The target is a bacterial protein containing an integron-associated effector binding domain. Its binding site combines helices with neighboring loops, and the binder is a nanobody.

Target sequence: MEKEVYILASVRTNNFTDDALQDKIRAVWHTAREKNDGGMLYGIYHDYESDYRGDYTLSVATTSPISDDVIALPQATYTTYITSAPHIFDTWESIWQRESEGSINRAYTIDFERYLEDGRVEIFVAFK

Starting nanobody: EVQLVESGGGLVQAGGSLRLSCVASGITISYSRMAWYRQPPGNERDWVATILRTDKLYADSVKGRFTVSRDNAKNTLYLQMNSLEPEDTATYYCWDYKQKIWGQGTLVTVSS

A model of the two together, with the target as the first chain:
Amino acid sequence: MEKEVYILASVRTNNFTDDALQDKIRAVWHTAREKNDGGMLYGIYHDYESDYRGDYTLSVATTSPISDDVIALPQATYTTYITSAPHIFDTWESIWQRESEGSINRAYTIDFERYLEDGRVEIFVAFK
Amino acid sequence: EVQLVESGGGLVQAGGSLRLSCVASGITISYSRMAWYRQPPGNERDWVATILRTDKLYADSVKGRFTVSRDNAKNTLYLQMNSLEPEDTATYYCWDYKQKIWGQGTLVTVSS
Repeated sequence: MEKEVYILASVRTNNFTDDALQDKIRAVWHTAREKNDGGMLYGIYHDYESDYRGDYTLSVATTSPISDDVIALPQATYTTYITSAPHIFDTWESIWQRESEGSINRAYTIDFERYLEDGRVEIFVAFK
Repeated sequence: EVQLVESGGGLVQAGGSLRLSCVASGITISYSRMAWYRQPPGNERDWVATILRTDKLYADSVKGRFTVSRDNAKNTLYLQMNSLEPEDTATYYCWDYKQKIWGQGTLVTVSS
């Protein structure tokens, strides 16, 4: 797992209040895929306003050093969830449900997704 | 074939109450992330409230006055609106985040 990745595109949005959410997500990924030069793609969730109900920034990043915009992935305690592209939204909603029930205690530092070549997506959620 | 149909709008005096309904067909809305939005005349659509299972979130302008809820047996989302003010005048829409669909809207007019 890389210690740092290179941001290709970013968007600010809200999962609960932004009706343009899915259009914004699609656009940021489209822009990043156009720029990427074969590196592994990451989805980076950062600059949280509050918890999962607040505003956040999604940055799509690559392992290829083709951008001057570098982000370090924190050394933290992570819970890892395995999913796939069609199921990412359902997976996040399940995480939020567990959080709302008090089952997990998130740090809200940086969380990220790793997009593997075999179609799996690893979601890393930072714990307190 | 998937539809959301809002109802319950009408003319009400300031300080009054209304209950809006959003009946879903073609999908089951149990545990779905759903929201109410409103569009005041001549203005952009504004977010009002969101519900995900037990979590509810409200715009600051409606906190304490509006309550979102869901009846899973009736496949219906509700918005209870109390202490209505003229600035609450708008067409109210329900929204399903997963299906990315809007209802047709129901007009609420609050007179002073």

All structures and mutation effects described here come from computational prediction rather than measurement. Residues are numbered sequentially along each chain, not by an antibody scheme.

The site takes in the target's loop from Asn15 to Asp19, the helix that follows it, a second loop bearing Tyr52 and Arg53, and a helical face that includes Glu93, Trp96 and Gln97. Each variant is built from the current lead, initially the starting nanobody, and compared with it.

The first variant has glycine in place of Arg33 in the binder's CDR1. The arginine hydrogen-bonds to the backbone of target Asn15, forms a salt bridge with Glu93, and lies against Asn15, Phe16, Phe89 and Trp96. Where this mutation is made, predicted affinity falls steeply. No reliable binding pose emerges, probably because glycine removes a bridge between loop and helix.

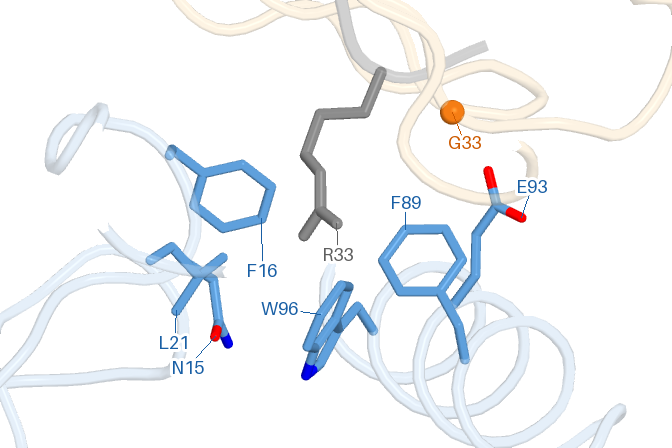
Glycine in place of Arg33 near target Asn15, Phe16 and Glu93, with the old residue gray, the new orange and the target's blue. These views use one predicted model apiece and draw its polar contacts as dashes; the text follows the consensus of the predictions, so the two can differ.

Next comes glutamate in place of Asp55, a CDR2 residue that hydrogen-bonds to target Tyr52 and pairs with the charge of target Arg53. Introducing it greatly decreases predicted affinity, and the binder cannot be placed with confidence. Since the charge is unchanged, the extra methylene presumably carries the carboxylate out of position.

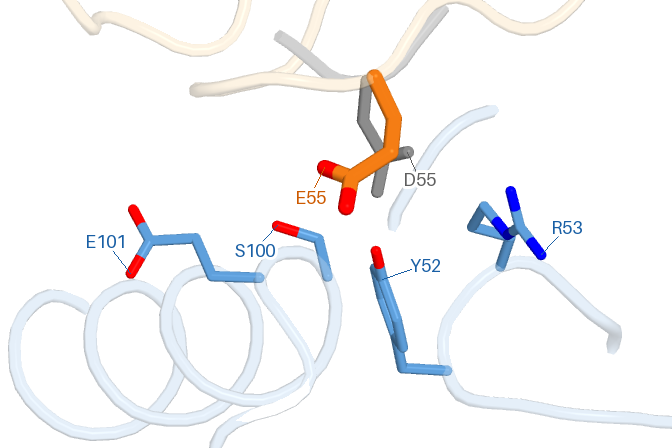
Glutamate in place of Asp55, overlaid on the earlier pose beside target Tyr52 and Arg53.

In CDR3, phenylalanine goes in place of Trp95, which only grazes target Asp19. For modelled binding, the mutation is beneficial. The phenyl ring rests against Asp19, suggesting that a smaller aromatic group settles more closely here. This variant becomes the current lead.

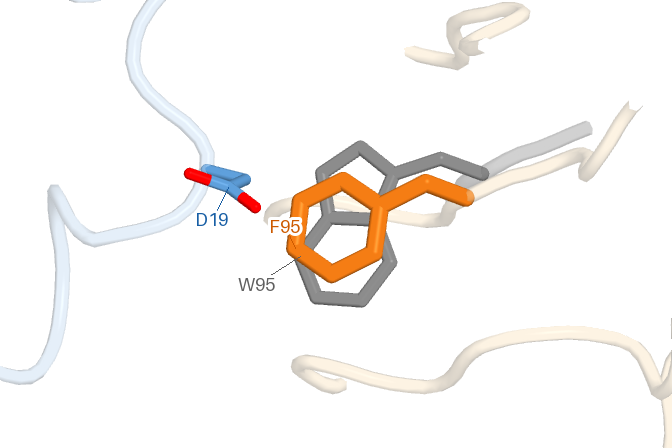
Phenylalanine in place of Trp95, beside target Asp19.

Another variant has glutamate in place of Ser30, a CDR1 residue with no persistent target contact. Predicted binding is enhanced, and Glu30 joins Phe95 in the current lead. Glutamate makes no lasting contact either, although binder Lys100 now leans on target Asp23. The contacts offer no direct explanation.

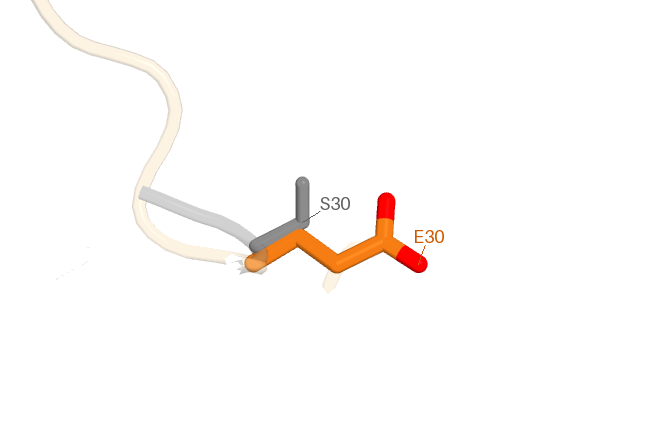
Glutamate in place of Ser30, with no target residue near enough to draw.

Isoleucine is then tried in place of Phe95, the ring against target Asp19. With this mutation, expected affinity drops sharply and no dependable pose is found. Hydrophobicity alone seems insufficient, perhaps because a branched chain cannot reproduce a flat aromatic face.

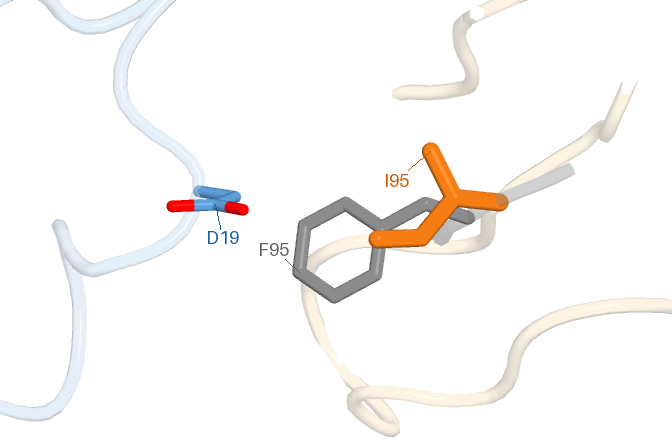
Isoleucine in place of Phe95, with target Asp19.

The next mutation puts asparagine in place of Asp55, which in the current lead touches and hydrogen-bonds to target Tyr52. Introducing the amide decreases predicted affinity. It keeps the hydrogen bond but rests on target Ser100. Elsewhere, binder Leu52 loses target Trp96, while binder Arg45 gains a salt bridge to target Asp19. The likely cost is the loss of negative charge near target Arg53.

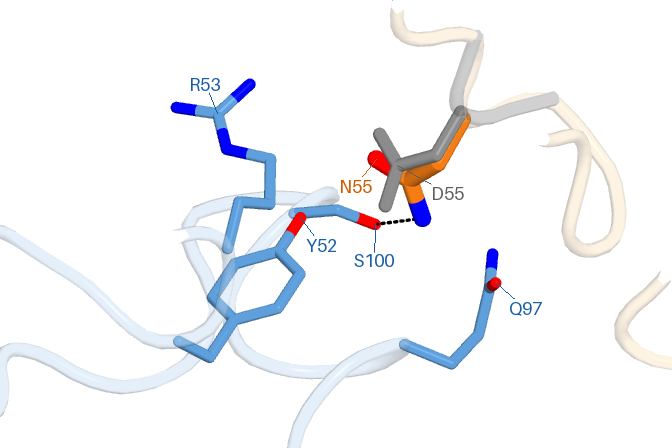
Asparagine in place of Asp55, near target Tyr52, Arg53 and Ser100.

Also in CDR2, aspartate goes in place of Leu57, which lies against target Phe16. For predicted binding this is very harmful, leaving no well-defined pose. A carboxylate is costly to strip of water and is probably a poor neighbor for the nonpolar ring.

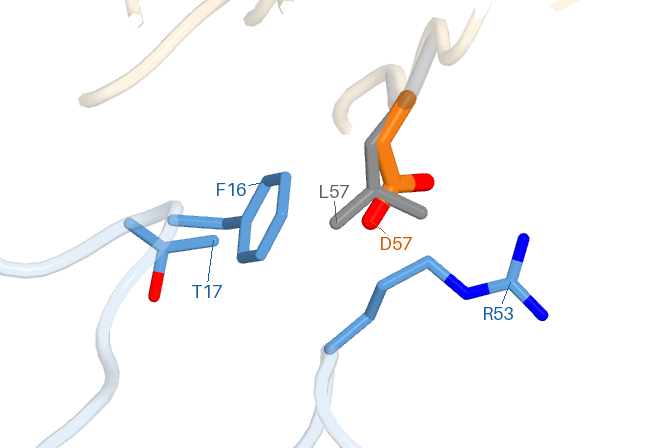
Aspartate in place of Leu57, overlaid on the earlier pose near target Phe16, Thr17 and Arg53.

Tyrosine in place of Phe95 adds a hydroxyl to the binder ring that meets target Asp19. Modelled binding is diminished, even though tyrosine keeps that contact and adds a hydrogen bond to the Asp19 backbone. The bond may not repay the cost of accommodating the hydroxyl. Together with tryptophan and isoleucine, this suggests a preference for a compact, nonpolar ring.

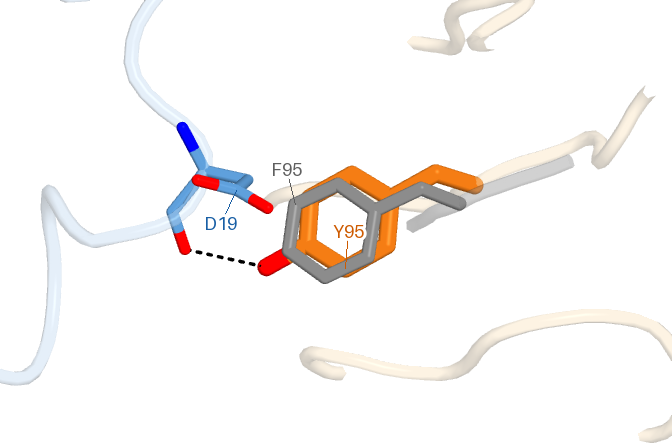
Tyrosine in place of Phe95, beside target Asp19.

Further along CDR3, threonine goes in place of Tyr97. The tyrosine lies against target Phe16 and hydrogen-bonds to its backbone, while its own backbone bonds to target Gln22. Where this mutation is made, predicted affinity plunges. Threonine merely brushes target Asn15, Leu21 and Gln22, although binder Arg33 gains contact with Asn15. The short side chain apparently cannot fill the space the ring leaves.

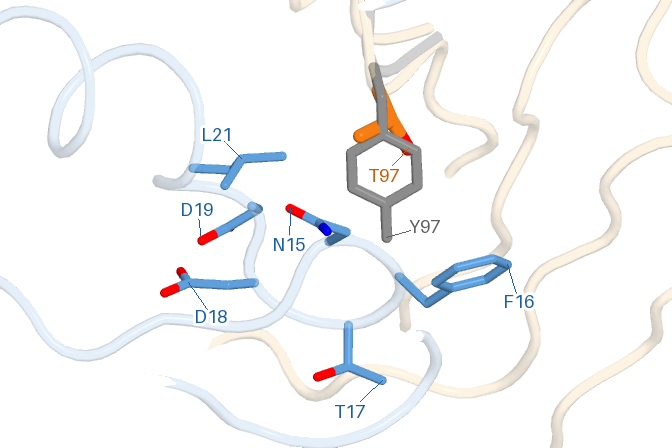
Threonine in place of Tyr97, near target Asn15, Phe16 and Leu21.

Phenylalanine in place of Tyr97 removes the hydroxyl that bonds to the backbone of target Phe16. Introducing it leaves predicted affinity about unchanged, and the current lead keeps tyrosine. The new ring contacts target Phe16 and Thr17, and the backbone bond to Gln22 survives. The ring therefore seems to matter more than its hydroxyl.

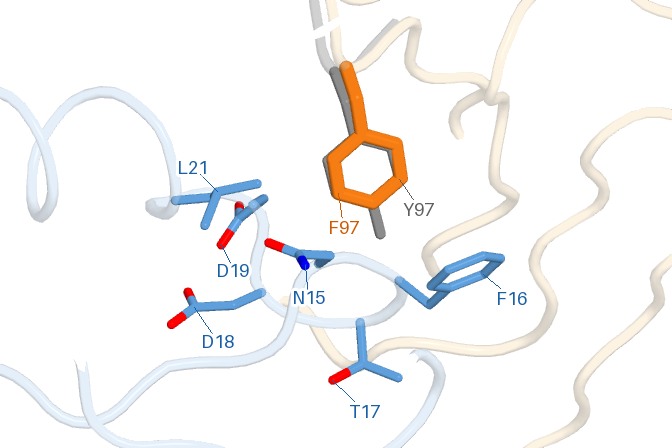
Phenylalanine in place of Tyr97, near target Phe16 and Thr17.

In CDR2, serine goes in place of the binder's Arg53, which rests on target Gln97 and hydrogen-bonds to it. For modelled binding, the mutation is essentially inconsequential, and it is not adopted. Serine still bonds to Gln97, although binder Leu52 loses target Trp96. Positive charge appears dispensable here.

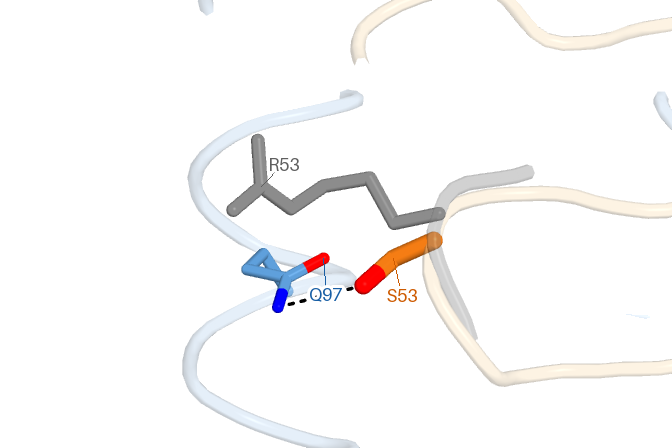
Serine in place of binder Arg53, beside target Gln97.

Lysine in place of the same arginine presents a different cationic group to target Gln97. Predicted binding is roughly preserved, and arginine stays. Lysine lies against Gln97 without a hydrogen bond, so contact from a long, flexible chain may suffice.

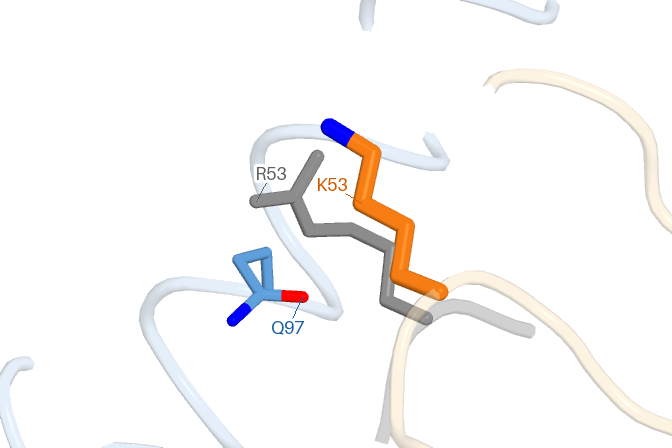
Lysine in place of binder Arg53, beside target Gln97.

Threonine is also tried in place of binder Arg53, the partner of target Gln97. With this mutation, expected affinity declines. Threonine touches Gln97 without bonding to it, and binder Leu52 loses target Glu93. It offers neither serine's hydrogen bond nor lysine's reach, and its branching may disturb the neighboring leucine.

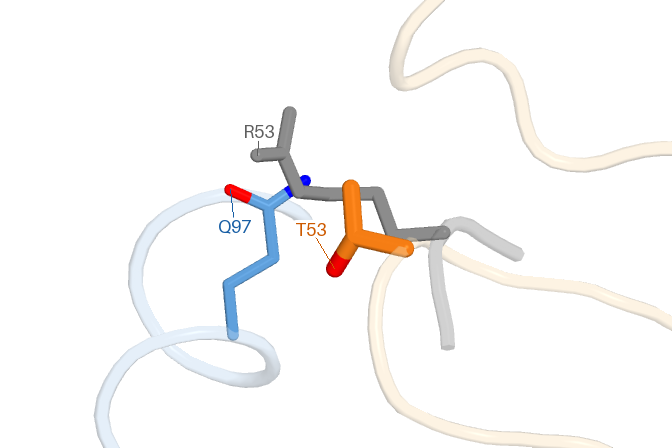
Threonine in place of binder Arg53, beside target Gln97.

Aspartate next goes in place of Thr50, a CDR2 residue that touches target Phe16 and hydrogen-bonds to its backbone. Introducing it greatly decreases predicted affinity. The binder adopts a different pose, in which Asp50 only skims target Val11 and Arg12. The original arrangement probably cannot accommodate a charge against Phe16.

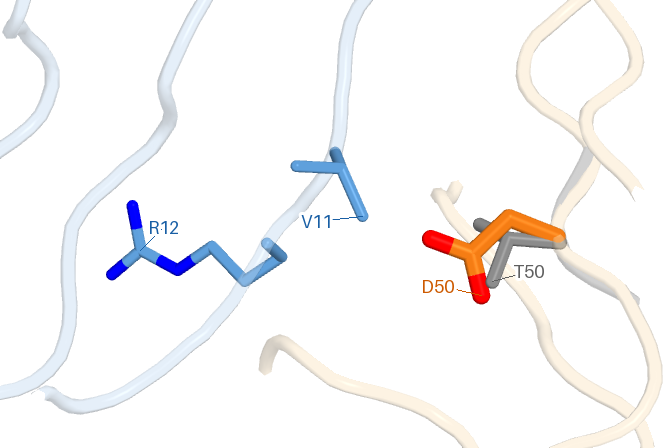
Aspartate in place of Thr50, with the old binder overlaid on the new pose near target Val11 and Arg12.

Valine is tried in place of Arg33, which in the current lead bonds to the backbone of target Asn15, touches Phe16 and pairs with Glu93. For predicted binding, this is severely harmful, and no trustworthy pose results. Like glycine, valine lacks the length, charge and hydrogen-bond donors that this position appears to need.

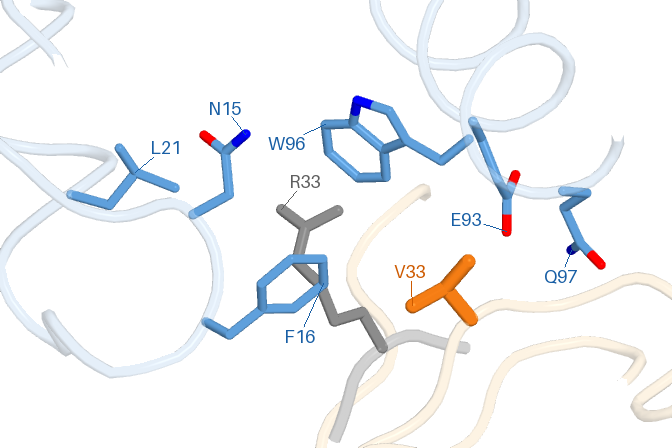
Valine in place of Arg33, near target Asn15, Phe16 and Glu93.

Another variant has phenylalanine in place of Leu52, a CDR2 residue lying against target Phe16, Glu93 and Trp96. Predicted binding is enhanced, and this becomes the current lead. The ring contacts Phe16 and Glu93 but not Trp96, while binder Lys100 gains contact with target Gln22. A broader aromatic surface may fit Phe16 better, though the contacts alone do not establish this.

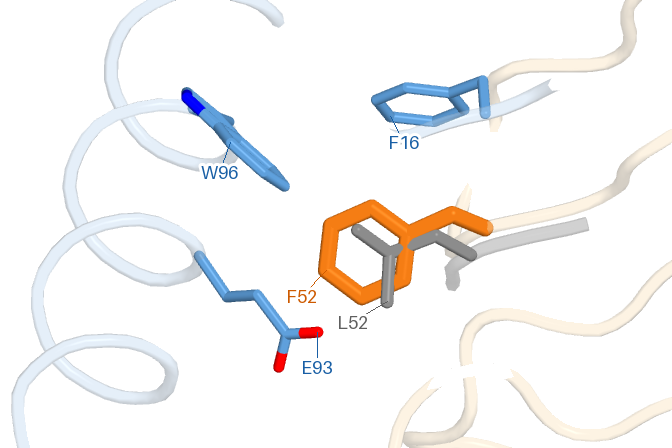
Phenylalanine in place of Leu52, near target Phe16, Glu93 and Trp96.

The best design overall carries glutamate in place of Ser30, phenylalanine in place of Leu52 and phenylalanine in place of Trp95. Its predicted binding is far better than that of the starting nanobody, and its interface is modelled with confidence.

Final nanobody: EVQLVESGGGLVQAGGSLRLSCVASGITIEYSRMAWYRQPPGNERDWVATIFRTDKLYADSVKGRFTVSRDNAKNTLYLQMNSLEPEDTATYYCFDYKQKIWGQGTLVTVSS

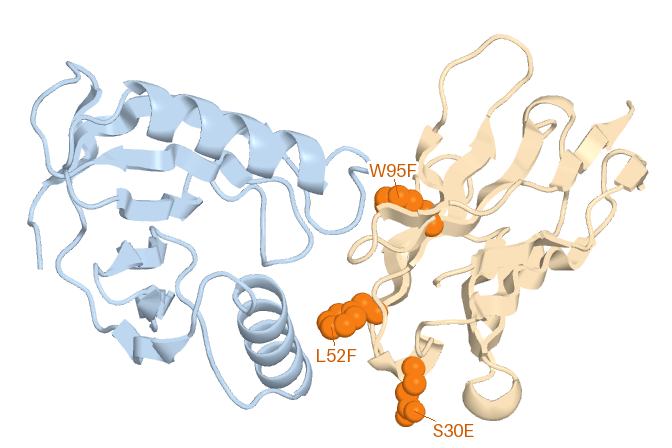
The final complex, with the target pale blue, the binder pale orange and the mutated side chains as orange spheres.

The predictions favor a binder that surrounds target Phe16 with nonpolar surface and hydrogen-bonds to the backbone of its loop. On the binder, that means Thr50, Leu57, phenylalanine at 52, and tyrosine or phenylalanine at 97. Framework residues Tyr37, Trp47 and Trp102 also meet this loop, but remain untested.

Around this core, the predictions favor binder Arg33 to link the loop to target Glu93, Asp55 to face target Tyr52 and Arg53, and Phe95 against target Asp19. Binder Glu30 helps for unclear reasons, and position 53 accepts arginine, lysine or serine more readily than threonine. The binder mutations to avoid are aspartate at 50 or 57, small uncharged residues at 33, a longer or neutral side chain at 55, and loss of the ring at 95 or 97.